# Reading a nanobody interface, one change at a time

The target is a JAB domain-containing protein, possibly just one domain of it: MESTSVKETIAALAQMEDWPSLWRLADSMSREVSILFDAEGSVWVDIGTRGHVSLAPPVGAVIPFRLWIHTHPWDPYWSQTDKDTLASYSTILQSALVLGHDRMKWARHGSPKESIESTGPLSSWSSEPCVYYPKNSEETREGF

The starting binder is a nanobody, numbered sequentially rather than by an antibody scheme: EVQLVESGGGLVQAGGSLRLSCVASGITVSDALLAWYRQPPGNERDWVATIVDDELLYADSVKGRFTVSRDNAKNTLYLQMNSLEPEDTATYYCWDIRNNIWGQGTLVTVSS

Backbone model:
């Protein structure tokens, strides 16, 4: 087994914004995956365990990070570990996305009305309602 | 249309071997993201193996006993199952990850 080839495929799916396929590939390995887009557009991939993956920026990743994506085994939500990550990276991470089996959930800096928490380092993060993947097999090639 | 048709299932004694086939149409197996899953009677589907490009990934429970391969001329994905155990009894499915298309499955029964 050579994880480099799988990581290249994961990176390609993330760059294409083919979120349903990315989630399904992670599920097909029984692993959570983490994808980081840095300030220069470089893509960094980590493969975690069955129920865990963390944001672990490699040496060379350029701040600020534009987007952190990770997969959950089923439903997209912000776990306590995810919240700790968002709090720790609040000043150098611009957006986050968690993928579930049929839908995804964004967090961005923005409106206090949708803050993950009302005070502290999470107060700058707004959690957006889930967005469902397209239903038919014509996939999301229009990803933007 | 993408179609996947599994075959090769049957009754086999513990310790035996069996080769499953998944014949694809509407896709090229050499370019596809494909997986084998199995569903034991009365249970949820379990991951067996995934093929990405030339990389093969296996569940711990089958590693060393099962082997995935392709025959590009026949547009077919194979699952070679050796040292079969009663716990391997299940309906086996191949799955086209990108198109989210499953085959209808082929039943494997391993007797003790």
């Amino acid at each position: 087994m050579e994880s480099t080839s799988v990581k290249e495929t994961i990176a390609a799916l993330a760059q294409m914004e083919d979120w349903p396929s990315l989630w399904r590939l992670a599920d097909s390995m029984s692993r959570e995956v983490s994808i980081l887009f840095d300030a220069e557009g470089s893509v960094w991939v980590d493969i975690g365990t069955r129920g865990h993956v963390s944001l672990a920026p490699p040496v060379g990743a350029v701040i600020p990070f534009r987007l952190w994506i990770h997969t959950h085994p089923w439903d997209p939500y912000w776990s306590q570990t995810d919240k700790d990550t968002l709090a720790s990276y609040s000043t150098i991470l611009q957006s986050a996305l968690v993928l579930g089996h049929d839908r995804m959930k964004w967090a961005r800096h923005g409106s206090p009305k949708e803050s993950i928490e009302s005070t502290g380092p999470l107060s700058s993060w707004s959690s957006e309602p889930c967005v469902y993947y397209p239903k038919n097999s014509e996939e999301t090639r229009e990803g933007f | 249309e993408v179609q996947l048709v599994e075959s090769g299932g049957g009754l086999v004694q513990a310790g035996g071997s069996l080769r499953l086939s998944c014949v694809a149409s509407g896709i090229t197996v050499s370019d596809a993201l494909l997986a084998w899953y199995r569903q034991p009677p009365g249970n949820e589907r379990d991951w067996v193996a995934t093929i990405v490009d030339d990389e093969l990934l296996y569940a711990d429970s089958v590693k060393g006993r099962f082997t995935v391969s392709r025959d590009n001329a026949k547009n077919t994905l194979y699952l070679q199952m050796n040292s079969l155990e009663p716990e391997d009894t299940a309906t086996y499915y191949c799955w086209d990850i990108r198109n989210n298309i499953w085959g209808q499955g082929t039943l494997v029964t391993v007797s003790s």

The site lies near the target's N-terminus, mainly on helical stretches around V6 and T9 and from R24 to M29. Every structure and binding verdict here is computed, not measured. Each mutant is built from and compared with the parent, the best design so far.

## E55T

Q: In the binder's CDR2, E55 hydrogen-bonds to the backbone of target S3 and V6 and rests against S5. Would E55T hurt binding?

A: Yes, it's predicted to hurt badly. No reliable pose emerges. Glutamate may cap the start of the target helix, where threonine lacks the reach and charge.

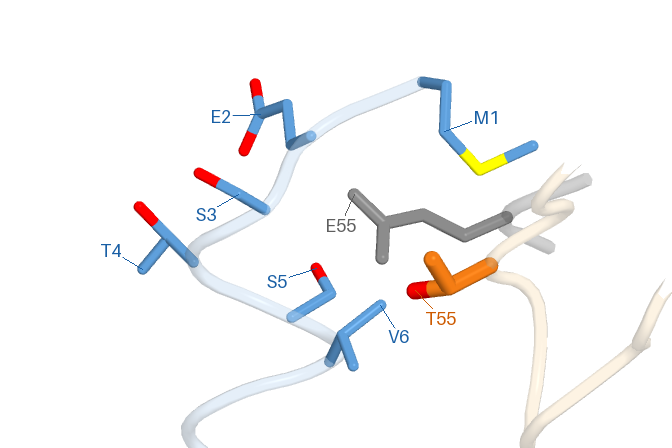
E55T near target S3, S5 and V6, with the old side chain gray, the new one orange and target residues blue. Only one of the repeated predictions is pictured each time, with dashes for its possible hydrogen bonds; some don't hold up in repeat predictions, and the text doesn't count them.

## T50D and N100G

Q: Binder T50, in CDR2, hydrogen-bonds to target S28's side chain and backbone, while CDR3's N100 leans on target R24. Would the T50D/N100G mutant be preferred?

A: No, the parent is predicted to bind far better. The mutant's placement is uncertain. Burying aspartate could be costly, but glycine's loop flexibility might also matter.

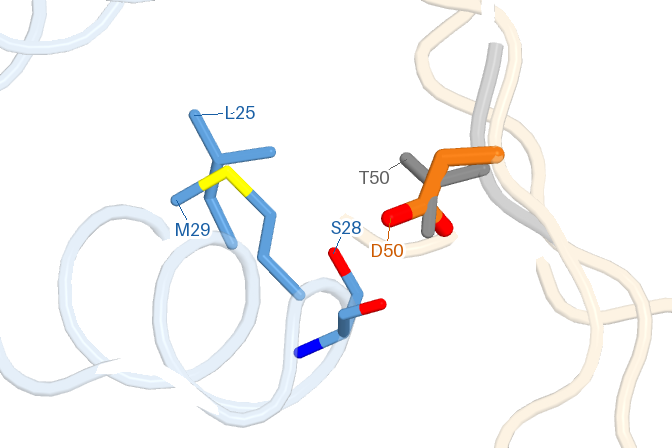
T50D overlaid on the parent's pose, near target L25, S28 and M29.

## A35L and T50E

Q: Binder A35, in CDR1, grazes the same target S28 that T50 holds. Does A35L with T50E gain or lose affinity?

A: It loses much of its predicted affinity, and has no dependable pose. Two larger side chains plausibly crowd S28, though their effects can't be separated.

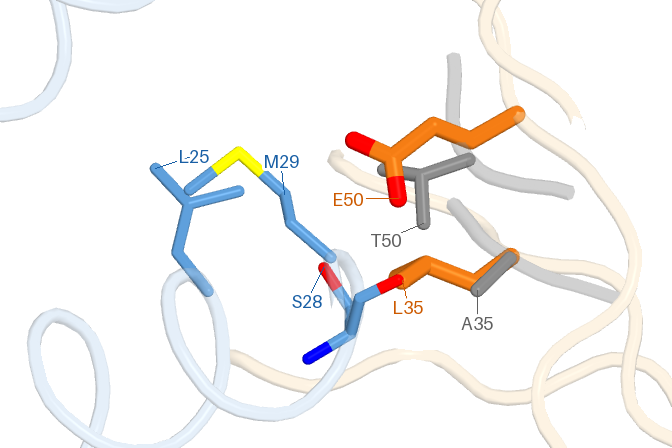
A35L and T50E overlaid on the parent's pose, near target L25, S28 and M29.

## D53E and E55L

Q: In CDR2, binder D53 brushes target S5 and T9, while E55 bonds to the nearby backbone. Is D53E with E55L a gain-of-affinity pair?

A: No, predicted affinity drops sharply. The docking is unresolved. Leucine cannot make glutamate's hydrogen bonds, but either change could contribute.

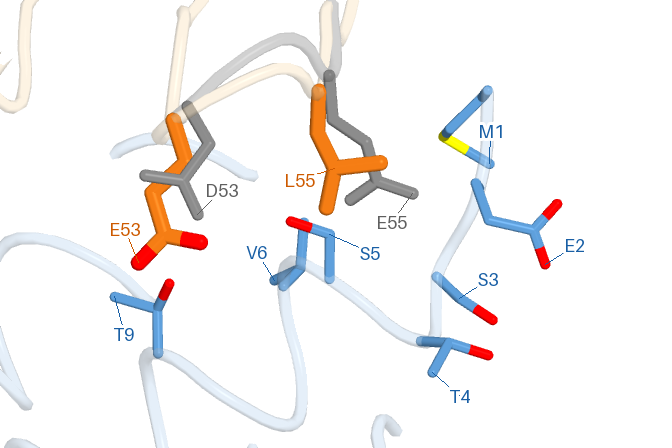
D53E and E55L overlaid on the parent's pose, near target S3, S5, V6 and T9.

## E55L

Q: Binder E55 also packs against target S3, S5 and V6. How would E55L alone change engagement?

A: It greatly weakens modelled engagement, leaving no trustworthy pose. Hydrophobic packing apparently cannot replace the polar contacts. This change could explain the previous result by itself.

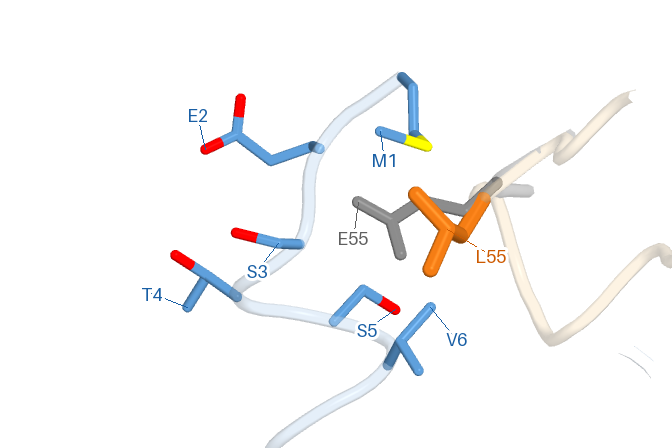
E55L overlaid on the parent's pose, near target S3, S5 and V6.

## V52N and N100D

Q: Binder V52, in CDR2, packs against target V6 and T9, and N100 meets target R24. Does the V52N/N100D mutant bind more tightly?

A: No, far less tightly, by prediction. No convincing complex forms. Asparagine may suit valine's greasy contact poorly, though N100D's share is unknown.

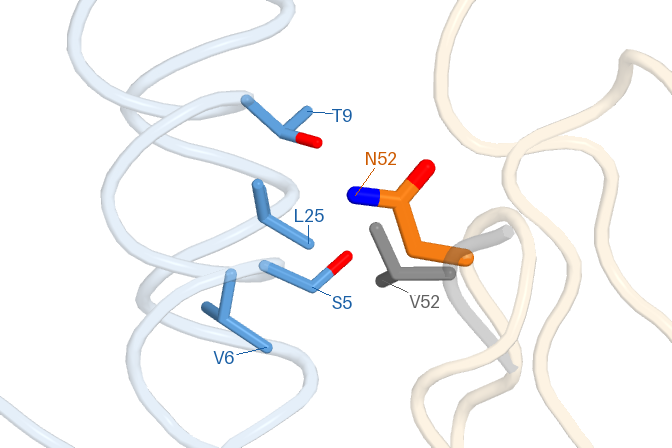
V52N overlaid on the parent's pose, near target V6, T9 and L25.

## E55K

Q: Binder E55 presents a negative charge to the backbone of target S3 and V6. Would reversing it with E55K hurt binding?

A: Yes, it's expected to hurt severely. The pose becomes uncertain. A helix's N-terminal end generally favors negative charge and hydrogen-bond acceptors, and lysine offers neither.

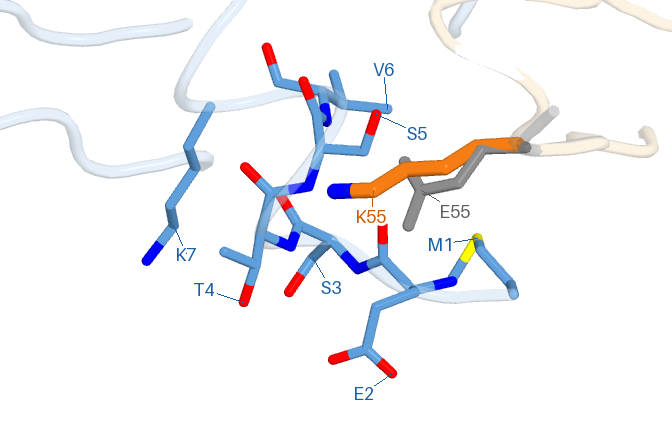
E55K overlaid on the parent's pose, near target S3, V6 and K7.

## I97F

Q: Binder I97, in CDR3, nestles against target R24, L25 and S28, its backbone hydrogen-bonding to R24. Would the I97F mutant be preferred?

A: No, the parent's predicted binding is far better. The mutant has no clear placement. Phenylalanine is also hydrophobic, so its ring may simply be too large.

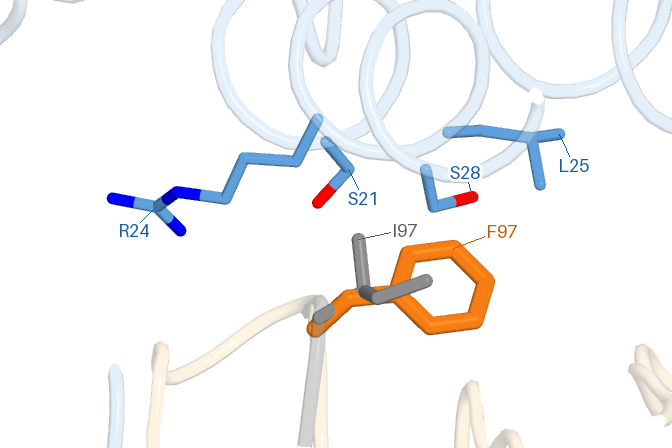
I97F near target S21, R24, L25 and S28.

## N100W

Q: Binder N100 touches only target R24. Does the N100W mutant gain or lose affinity?

A: It loses predicted affinity, though less drastically than the earlier mutants. Its pose is unreliable. Tryptophan can stack on arginine, but may be too bulky here.

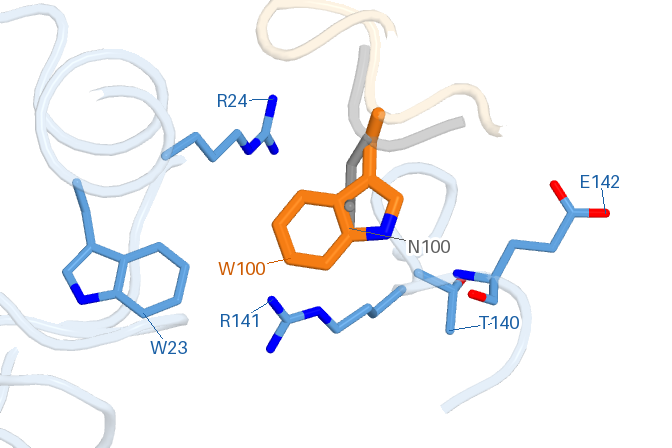
N100W near target W23, R24 and R141.

## T50L

Q: Binder T50 uses its hydroxyl to hydrogen-bond with target S28. Is T50L a gain-of-affinity change?

A: No, it steeply reduces computed affinity. No firm pose remains. Along with the aspartate and glutamate mutants, this suggests the position needs something compact, neutral and polar.

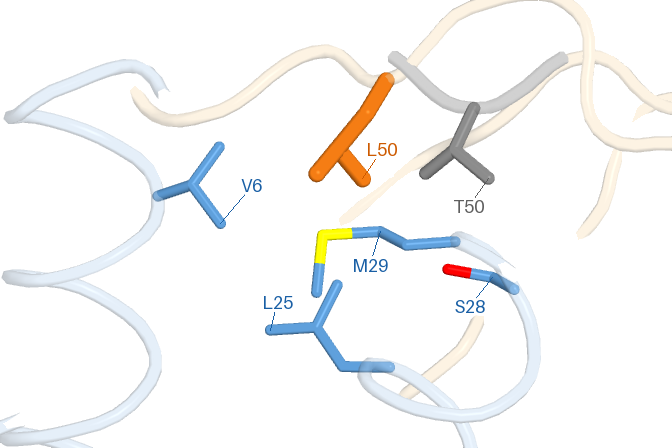
T50L near target L25, S28 and M29.

## A35N

Q: Binder A35 makes only glancing contact with target S28. How would A35N change engagement?

A: It's predicted to weaken engagement greatly, with no credible docking. Light contact need not mean spare room: asparagine, like leucine, may overfill this spot.

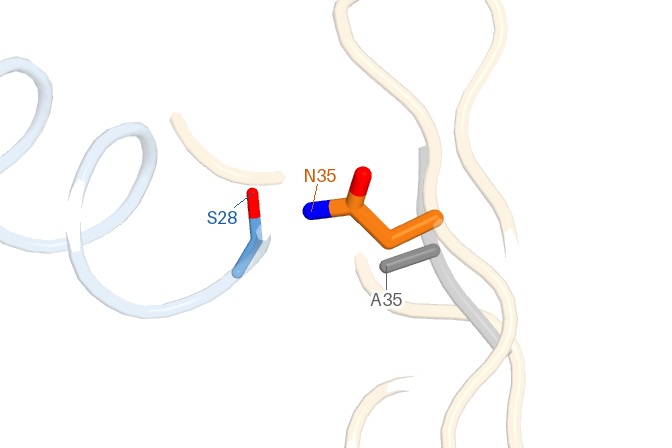
A35N beside target S28.

## E55H and W95E

Q: Binder E55 holds the backbone of target S3 and V6, while CDR3's W95 lies against target R24 and S28. Does the E55H/W95E mutant bind more tightly?

A: No, predicted binding is much looser, and the arrangement is in doubt. Losing either the likely helix cap or the broad aromatic surface could be responsible.

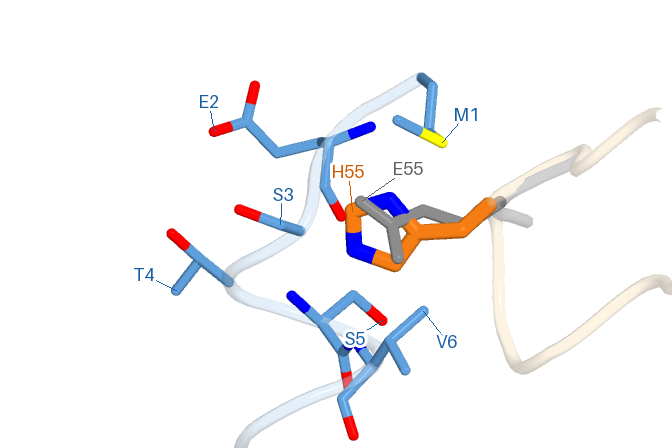
E55H overlaid on the parent's pose, near target S3, S5 and V6.

## N99D

Q: Binder N99, in CDR3, has no consistent contact with the target. Would N99D hurt binding?

A: No, it's predicted to help, and this mutant becomes the parent. D99 makes no lasting contact either, so contacts don't explain the gain. An effect on loop shape is one possibility.

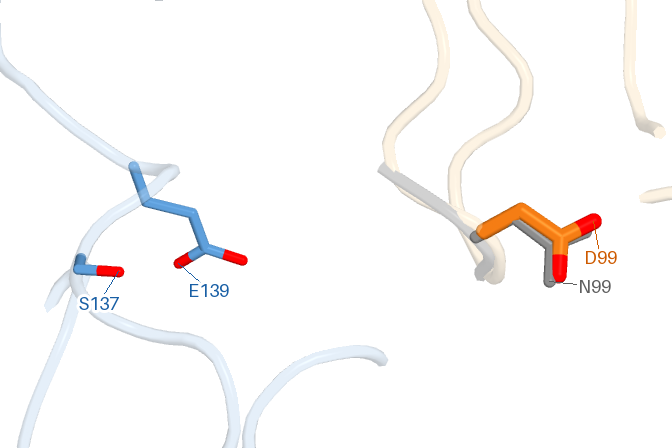
N99D with target S137 and E139.

## W95A

Q: Binder W95 covers target R24 and S28. Would adding W95A be preferred over the N99D parent?

A: No, the parent is expected to bind far better. The mutant finds no dependable pose. Alanine, like glutamate earlier, removes the ring, probably costing packing surface or support for CDR3.

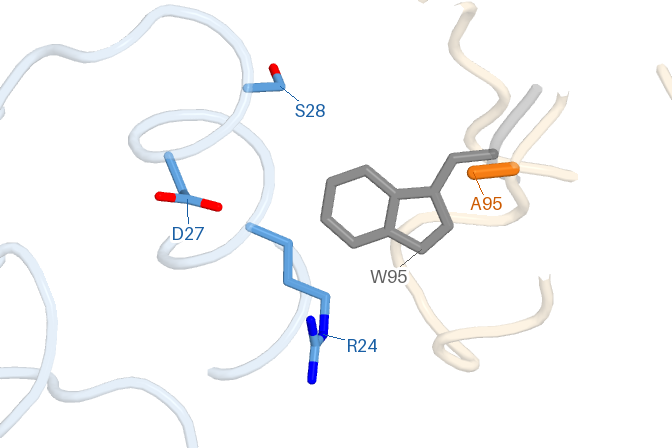
W95A near target R24, D27 and S28.

## A35S and N100S

Q: Binder A35 skims target S28, and N100 rests on target R24. Does the A35S/N100S mutant gain or lose affinity?

A: It gains predicted affinity and becomes the parent, keeping N99D. Both serines retain the old contacts. Binder Y37 gains a hydrogen bond to target S28, while T50 loses its bond to that side chain. Small polar residues may permit a subtle resettling, but neither change can be credited alone.

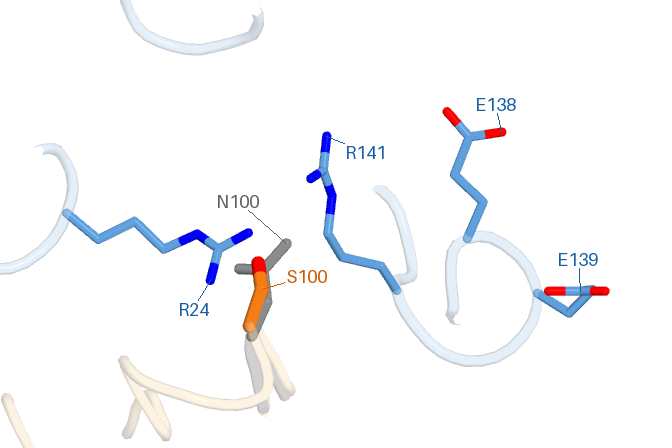
N100S near target R24, E138, E139 and R141.

## R98H

Q: In this parent, CDR3's R98 forms a salt bridge with target D18, hydrogen-bonds to S21, packs against L13 and bonds through its backbone to R24. Is R98H a gain-of-affinity change?

A: No, modelled affinity falls heavily, and the pose is no longer reliable. Shorter and usually neutral, histidine probably cannot maintain that network.

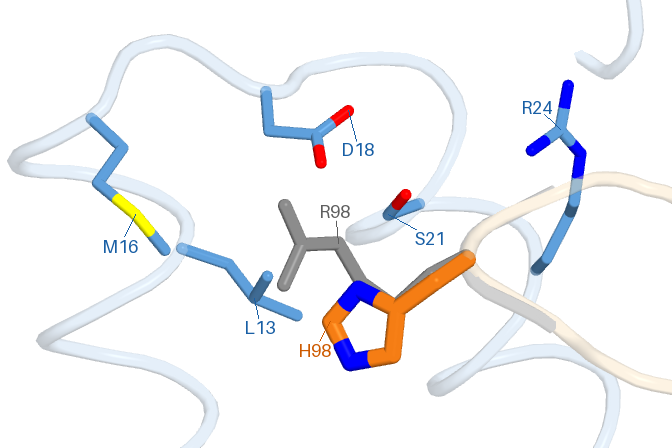
R98H overlaid on the parent's pose, near target L13, D18, S21 and R24.

## The final design

The best design carries A35S, N99D and N100S: EVQLVESGGGLVQAGGSLRLSCVASGITVSDALLSWYRQPPGNERDWVATIVDDELLYADSVKGRFTVSRDNAKNTLYLQMNSLEPEDTATYYCWDIRDSIWGQGTLVTVSS

It has a confidently modelled interface and is predicted to bind far better than the start.

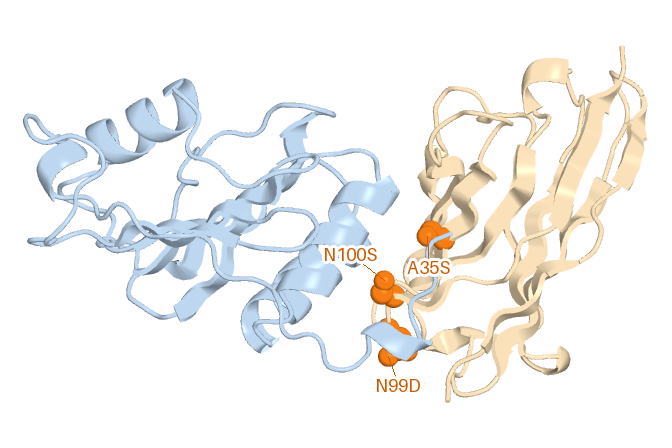
The final complex, with the target pale blue, the binder pale orange and the changed side chains as orange spheres.

## What this target wants

The predictions favor an acidic side chain at binder position 55, facing target S3 and V6, with hydrophobic V52 alongside on V6 and T9. Around target S28, they favor a small residue at 35 and threonine at 50. Framework Y37 and W47 also hydrogen-bond there, though neither is varied.

In CDR3, they favor aromatic W95 and aliphatic I97 against target R24, and long, positive R98 reaching target D18. Aspartate is preferred at 99, and serine at 100 does well in combination with S35.

They argue against extra bulk at 35, 50, 97 and 100, and against giving up E55, W95 or R98. The predicted gains come from modest changes beside the main contacts.